# Side chains at the interface of a minibinder and FliW

Our target was FliW, a flagellar assembly protein from Cohnella. Its site is a largely hydrophobic surface of strands and loops, bordered by helical residues, and our binder was a 74-residue miniprotein.

The target sequence: MIIQSSVLGEVEIEAEKAVKFTQGMPGFEDTTSFVLLQPDPSLPFTYMQSLDQAEVVFLLADPFVFSPEYDLRLSEDTVEELQIKGEQDVQVWSVVTLRESIETATMNLLAPVVINVREKLGRQVVLTSSNYSTRQLLSPAASREETKSTGDGA

The starting binder: MKLFEKKGNIIVVVPKLSKEDKEKIMRVAKEKIEEVEKKGEFPIGMFTLELTSGEEVTYLVQKYKDTILILPVR

Predicted structure:
């Protein structure tokens, strides 16, 4: 099937690769079907493109590459909701927020995107018992604490 | 149509660009990564270019395991 992306233009995808987001994405509840467009499986970035809205596209980063100490533990409710039967079902991604420069680019470690790649189900999960940041800087040289708060956009 | 092109160790997300634009994008991306690596920083960067069409496009560039990924983001 052919879909439209504001970033990538016209993209041909296999319909069976669509991922249903059981609760949508916060702020984008009008679209619940997405596809991952990964340039290379060995690299730590992918696009997550809405099938229905060309302007709805997320940049996702592998949180384990950028924060090697990242430790994700899914609740039993999340495991059941996403129909996860084993670790091989699971991909974990962090939503990247880009601003004017890479030094201010952040990833959301508190609320990762969790995808069951076998069942094609996903959701953004809040890690309620963790102290992870919603605005973890991508660049380690810019990982110093920010002096001012910024609003979240996800 | 190809969404991703690979030239050596460089992967560019380029849905349809002229040869001139592709060469410029790859050159600036490589320069950006070299600049960051000389400072000892994590090998990720951003840059904006005006294409031959007159369109301005912002790219994310990231080096990982000797591969350079170049992504349009805006």
């Amino acid at each position: 099937m052919i879909i439209q992306s504001s970033v990538l233009g016209e993209v041909e995808i296999e319909a069976e690769k669509a991922v249903k987001f059981t609760q949508g994405m916060p702020g984008f509840e009008d679209t619940t079907s997405f596809v991952l467009l990964q340039p290379d499986p060995s690299l730590p970035f992918t696009y997550m493109q809405s099938l229905d809205q060309a302007e709805v596209v997320f940049l996702l980063a592998d949180p384990f590459v950028f924060s090697p100490e990242y430790d994700l533990r899914l609740s039993e409710d999340t495991v059941e909701e996403l129909q996860i039967k084993g670790e091989q079902d699971v991909q974990v991604w962090s939503v990247v927020t880009l601003r004017e420069s890479i030094e201010t680019a952040t990833m959301n470690l508190l609320a990762p995107v969790v995808i069951n790649v076998r069942e094609k189900l996903g959701r953004q999960v809040v890690l309620t018992s963790s102290n992870y940041s919603t605005r973890q800087l991508l660049s380690p040289a810019a990982s110093r604490e920010e002096t001012k708060s910024t609003g979240d956009g996800a | 149509m190809k969404l991703f092109e690979k030239k050596g160790n460089i992967i560019v997300v380029v849905p349809k660009l002229s040869k001139e634009d592709k060469e410029k994008i790859m050159r600036v991306a490589k320069e950006k990564i070299e600049e960051v690596e000389k400072k000892g920083e994590f090998p990720i960067g951003m840059f904006t270019l005006e294409l031959t069409s007159g369109e301005e496009v912002t790219y994310l560039v990231q080096k990982y395991k000797d591969t350079i990924l170049i992504l349009p983001v805006r």

Every structure and outcome you will meet here was computed from models of the two proteins together, and none was measured.

At the start, the binder laid its strands over the target's Leu43, Pro44, Phe45 and Tyr47. Its amino-terminal segment reached the target's Leu8, Val11 and Pro39, while one of its loops met the target's Phe66 and Pro140. A script chose the replacements, and each mutant was compared with the baseline, meaning the best design up to that point.

## The central strands and a neighbouring loop

We began with binder leucine 60 to glutamate, which was expected to hurt binding. Leu60, on the fourth strand, had rested against the target's Phe45, and the mutant could not be placed on FliW with confidence. Burying a carboxylate against an aromatic ring means stripping away its water with little in return, which was the likely cost. We kept the leucine.

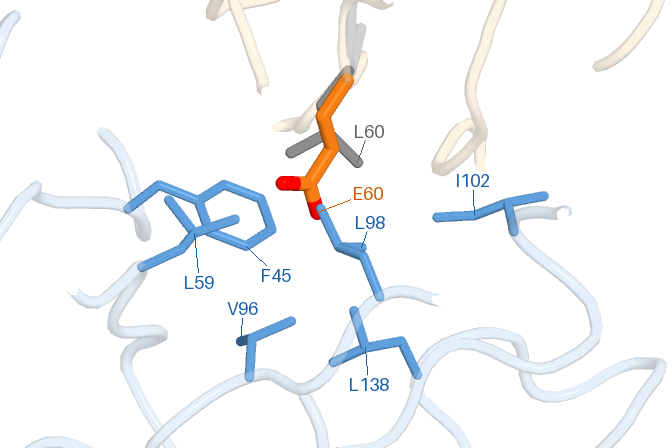
Leucine 60 to glutamate, laid onto the earlier design's pose near target Phe45, Leu59, Leu98 and Ile102, with the old side chain gray, the new one orange and the target's residues blue. In every panel, a dashed line is a polar contact in that particular model; the discussion ignores those that don't recur across predictions.

With binder phenylalanine 42 to valine, the modelled interface deteriorated. Phe42 had extended from a loop to the target's Phe66 and Pro140, whereas the mutant had no reliable docking arrangement. Valine is hydrophobic too, but it probably lacked the reach and the flat face that let a phenyl ring lie against proline and another aromatic. The baseline stood.

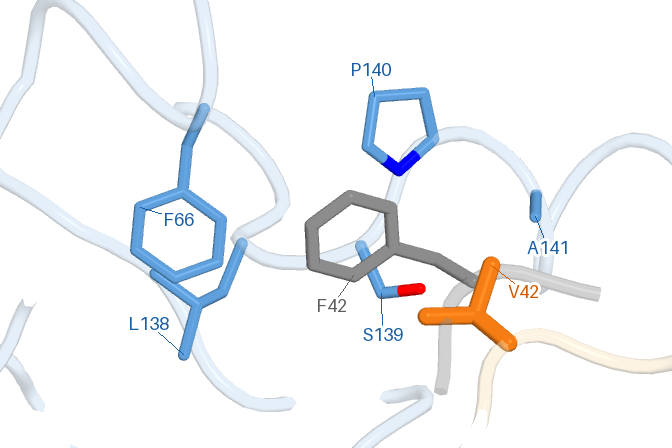
Phenylalanine 42 to valine, shown with target Phe66, Leu138 and Pro140.

Next came binder tyrosine 64 to tryptophan together with leucine 71 to isoleucine, a pair expected to hurt. Tyr64, on the fourth strand, had covered the target's Ser42, Leu43, Pro44 and Val65, and Leu71, on the fifth, had met its Phe45 and Tyr47. The mutant's position on the target was uncertain. A larger ring or a branch nearer the backbone could each have spoiled the fit, so we could not assign blame, and neither was retained.

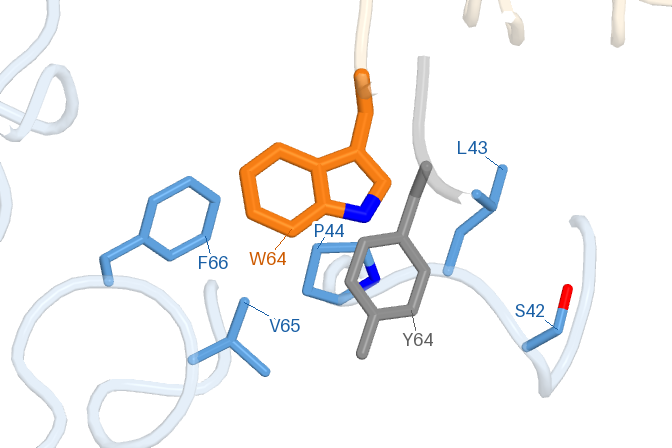
Tyrosine 64 to tryptophan, shown with target Ser42, Leu43, Pro44, Val65 and Phe66.

Combining binder phenylalanine 42 to isoleucine with valine 73 to leucine also made the modelled interface deteriorate. No dependable pose emerged to show what became of Phe42's contacts with the target's Phe66 and Pro140, or of the contact between fifth-strand Val73 and the target's Leu98. The result fitted the idea that position 42 needed its ring, although Leu73 might have contributed. We stayed with the starting design.

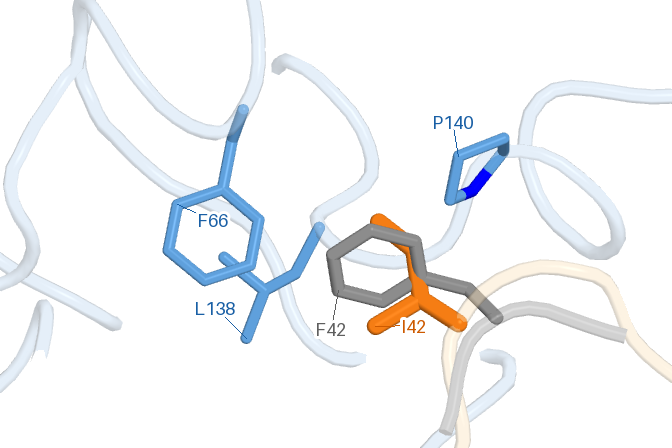
Phenylalanine 42 to isoleucine, shown with target Phe66, Leu138 and Pro140.

## The amino-terminal segment and the rim of the site

We then had binder proline 15 to tyrosine alongside glutamine 62 to leucine, and the modelled interface improved greatly. In its loop, Pro15 had touched only the target's Leu8, while tyrosine spread along Val7, Leu8 and Gly9. On the fourth strand, Leu62 met the same target residues as the glutamine had, Pro44 and Phe45, but offered them hydrocarbon in place of a polar amide. Either broader coverage or better-matched chemistry could have been responsible. Both replacements entered the baseline.

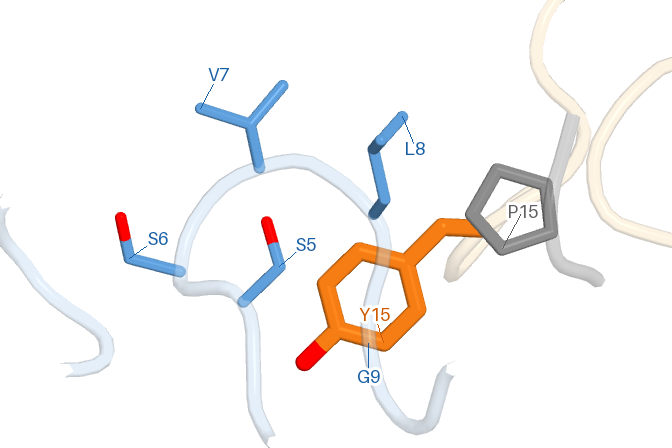
Proline 15 to tyrosine, shown with the target's loop from Ser5 to Gly9.

Binder leucine 3 to phenylalanine was expected to make little difference. Leu3, in a loop near the amino terminus, already lay against the target's Leu8 and Val11. The ring preserved those contacts and also reached the target's Leu37, so notice that touching more of the target did not guarantee a gain. Leucine stayed.

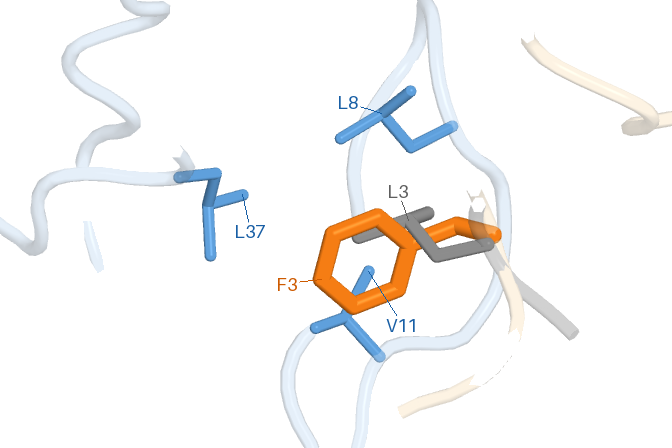
Leucine 3 to phenylalanine, shown with target Leu8, Val11 and Leu37.

After binder glutamate 41 to arginine, the modelled interface was about as good as before. The glutamate, in a loop, had only grazed the target's Ala141, whereas arginine formed a salt bridge with the target's Glu103. At the rim, water competes for both charges, which may be why the pairing brought so little. It was not carried forward.

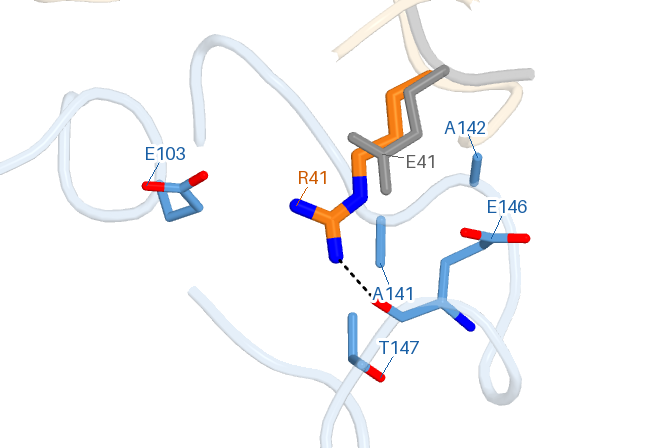
Glutamate 41 to arginine, shown with target Glu103, Ala141, Ala142 and Glu146.

Binder phenylalanine 4 to leucine was expected to hurt badly. From the first strand, Phe4 had spanned the target's Leu37, Gln38, Pro39 and Tyr47, and leucine held on to Pro39 alone. Elsewhere, binder Val13 gained contact with that proline, but binder Arg74 lost its hydrogen bond to the backbone of the target's Arg99. The broad ring apparently filled a space that leucine could not, and we kept it.

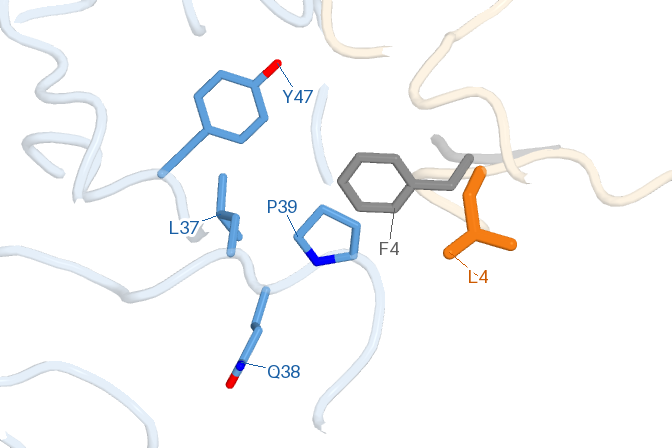
Phenylalanine 4 to leucine, shown with target Leu37, Gln38, Pro39 and Tyr47.

The modelled interface deteriorated with binder glycine 45 to tryptophan. This third-strand glycine had just brushed the target's Ile102, and tryptophan leaned against its Glu103. Binder Phe4, Tyr15 and Met46 picked up contacts with the target's Leu8, Ser6 and Leu98, respectively. However, binder Leu3 left the target's Leu8, and both Ile44 and Leu60 of the binder came away from the target's Phe45. The bulky ring seemed to have shifted the binder, trading central contacts for peripheral ones, and it was dropped.

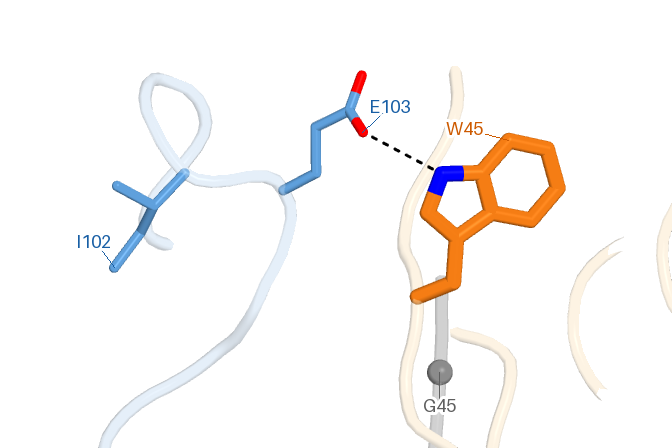
Glycine 45 to tryptophan, shown with target Ile102 and Glu103.

Binder tyrosine 15 to serine left the modelled interface at much the same level. The ring's contacts along the target's Val7, Leu8 and Gly9 gave way to a hydrogen bond with the backbone of Leu8. That suggested Leu62 had supplied much of the earlier gain, although serine and tyrosine might each have had an advantage over proline. Tyr15 remained in the baseline.

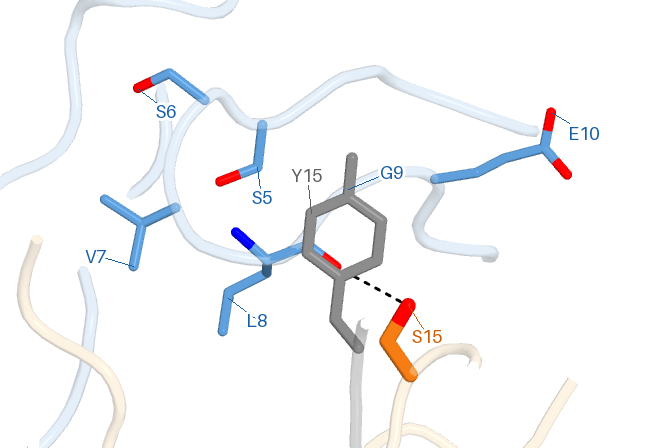
Tyrosine 15 to serine, shown with the target's Ser5 through Glu10.

## Across the binder's sheet

Binder glycine 45 to aspartate was expected to help. Like glycine, aspartate hardly touched the target's Ile102. Binder Met46 gained the target's Leu98 and binder Leu3 lost the target's Leu8, but both changes had also accompanied tryptophan, so the contacts did not explain the gain. Perhaps a small side chain steadied the strand while sparing the contacts with the target's Phe45. Asp45 joined the baseline.

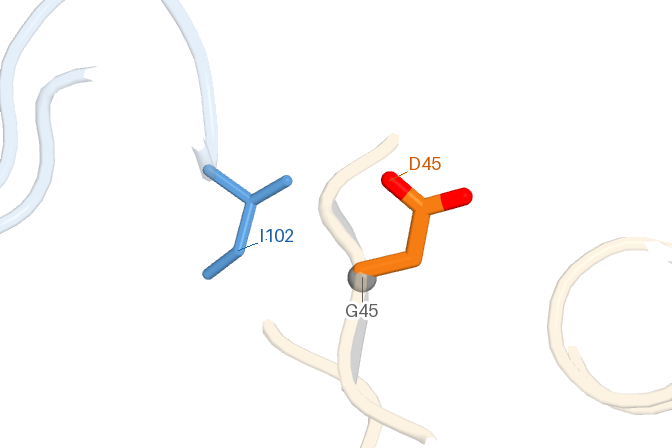
Glycine 45 to aspartate, shown with target Ile102.

When we came to binder tyrosine 64 to arginine, the modelled interface deteriorated. Arginine reached the same target residues, Leu43, Pro44 and Val65, although nearby binder Thr67 lost touch with Leu43. A flexible, charged side chain was probably a poorer cover for this nonpolar patch than the tyrosine ring, which we retained.

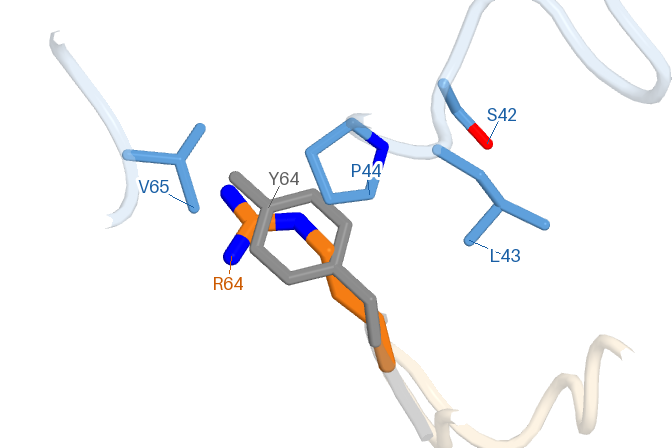
Tyrosine 64 to arginine, shown with target Ser42, Leu43, Pro44 and Val65.

With binder valine 13 to alanine, the modelled interface improved. Val13, on the second strand, had pressed against the target's Leu8, which alanine only skimmed. Binder Phe4 now reached that leucine, while binder Pro72 lost contact with the target's Val7. The smaller side chain may have let the target's loop settle against Phe4. Ala13 was carried forward.

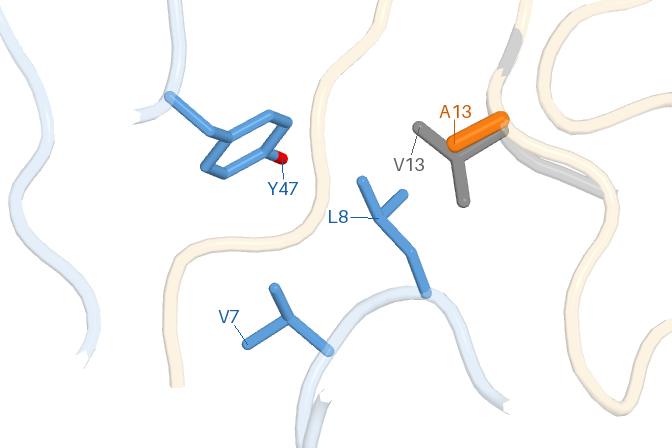
Valine 13 to alanine, shown with target Val7, Leu8 and Tyr47.

Binder leucine 60 to arginine, paired with leucine 62 to phenylalanine, was expected to hurt severely. Both leucines had lain against the target's Phe45, with Leu62 also meeting Pro44, and the mutant yielded no trustworthy placement. As with glutamate, a charge at position 60 was a plausible cause, but crowding by Phe62 could not be excluded. Both leucines stayed.

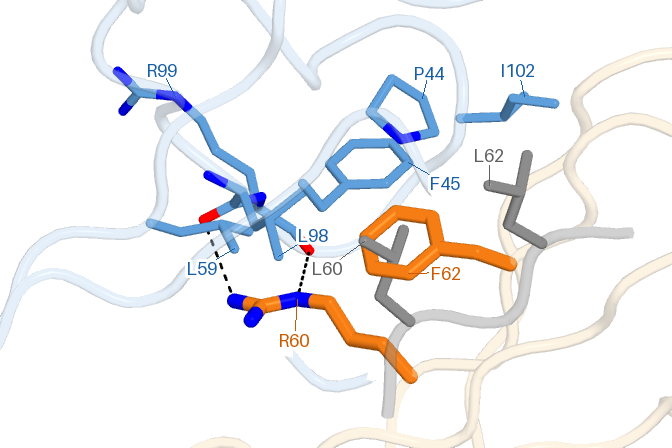
Leucine 60 to arginine and leucine 62 to phenylalanine, shown with target Pro44, Phe45, Leu59, Leu98 and Ile102.

Binder leucine 69 to phenylalanine was expected to neither help nor hurt appreciably. On the fifth strand, Leu69 had met the target's Pro39, Leu43 and Phe45, and the ring exchanged Phe45 for Asp40. Other contacts shifted both ways: binder Leu71 gained the target's Pro39, for example, while binder Ile44 lost the target's Leu138. These changes seemed to cancel, and the baseline was unchanged.

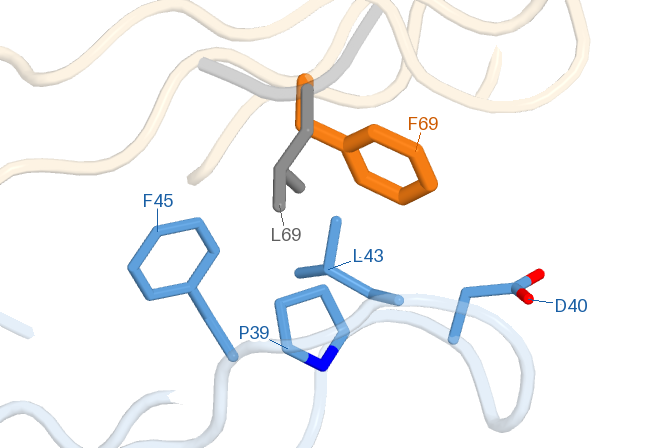
Leucine 69 to phenylalanine, shown with target Pro39, Asp40, Leu43 and Phe45.

For binder leucine 69 to methionine with leucine 71 to tyrosine, the modelled interface deteriorated. Met69 kept the target's Pro39 and Leu43 but lost Phe45, while Tyr71 added Pro39 to the leucine's partners, Phe45 and Tyr47. Binder Phe4 came away from the target's Tyr47, and binder Ile11 from its Asp40. The new ring may have crowded its neighbours, though its effect could not be separated from that of the methionine. Neither was kept.

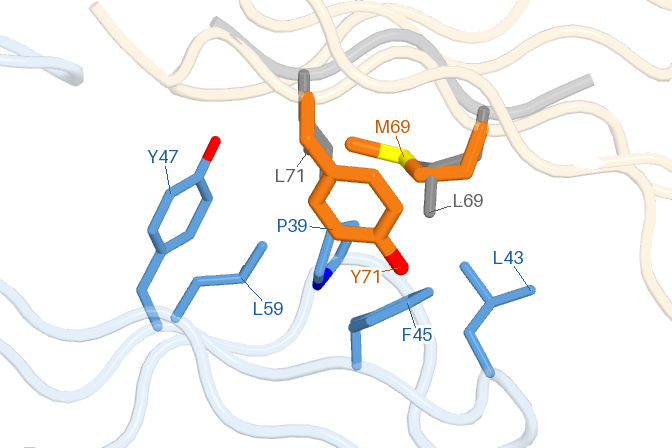
Leucine 71 to tyrosine and leucine 69 to methionine, shown with target Pro39, Leu43, Phe45, Tyr47 and Leu59.

## The whole interface

The best design carried valine 13 to alanine, proline 15 to tyrosine, glycine 45 to aspartate and glutamine 62 to leucine. Its modelled interface was greatly improved over the start, and the pose was predicted with confidence.

Its sequence: MKLFEKKGNIIVAVYKLSKEDKEKIMRVAKEKIEEVEKKGEFPIDMFTLELTSGEEVTYLVLKYKDTILILPVR

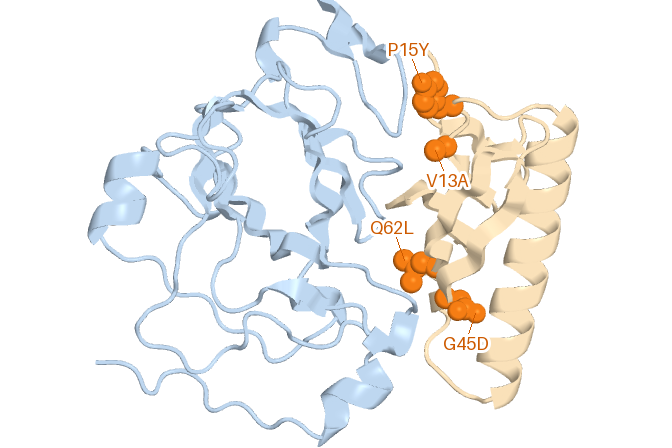
The whole final complex, with the target pale blue, the binder pale orange and the side chains that differ from the start as orange spheres.

## What FliW wants from a binder

The predictions favored an aliphatic surface around the target's Phe45, supplied by binder Ile44, Leu60, Leu62, Leu69 and Leu71, with binder Pro72 making a backbone hydrogen bond to the target's Tyr47. Around that centre they favored aromatic rings on the binder: Phe4 against the target's Pro39 and Tyr47, Phe42 against its Phe66 and Pro140, and Tyr64 over its Leu43, Pro44 and Val65.

Small side chains suited binder positions 13 and 45, where alanine and aspartate were preferred. There was more freedom at binder positions 3 and 69, which accepted leucine or phenylalanine, at 15, which accepted tyrosine or serine, and at 41, which accepted either charge. The predictions argued against charge at binder positions 60 and 64, against smaller aliphatic residues at 4 and 42, and against a bulky ring at 45.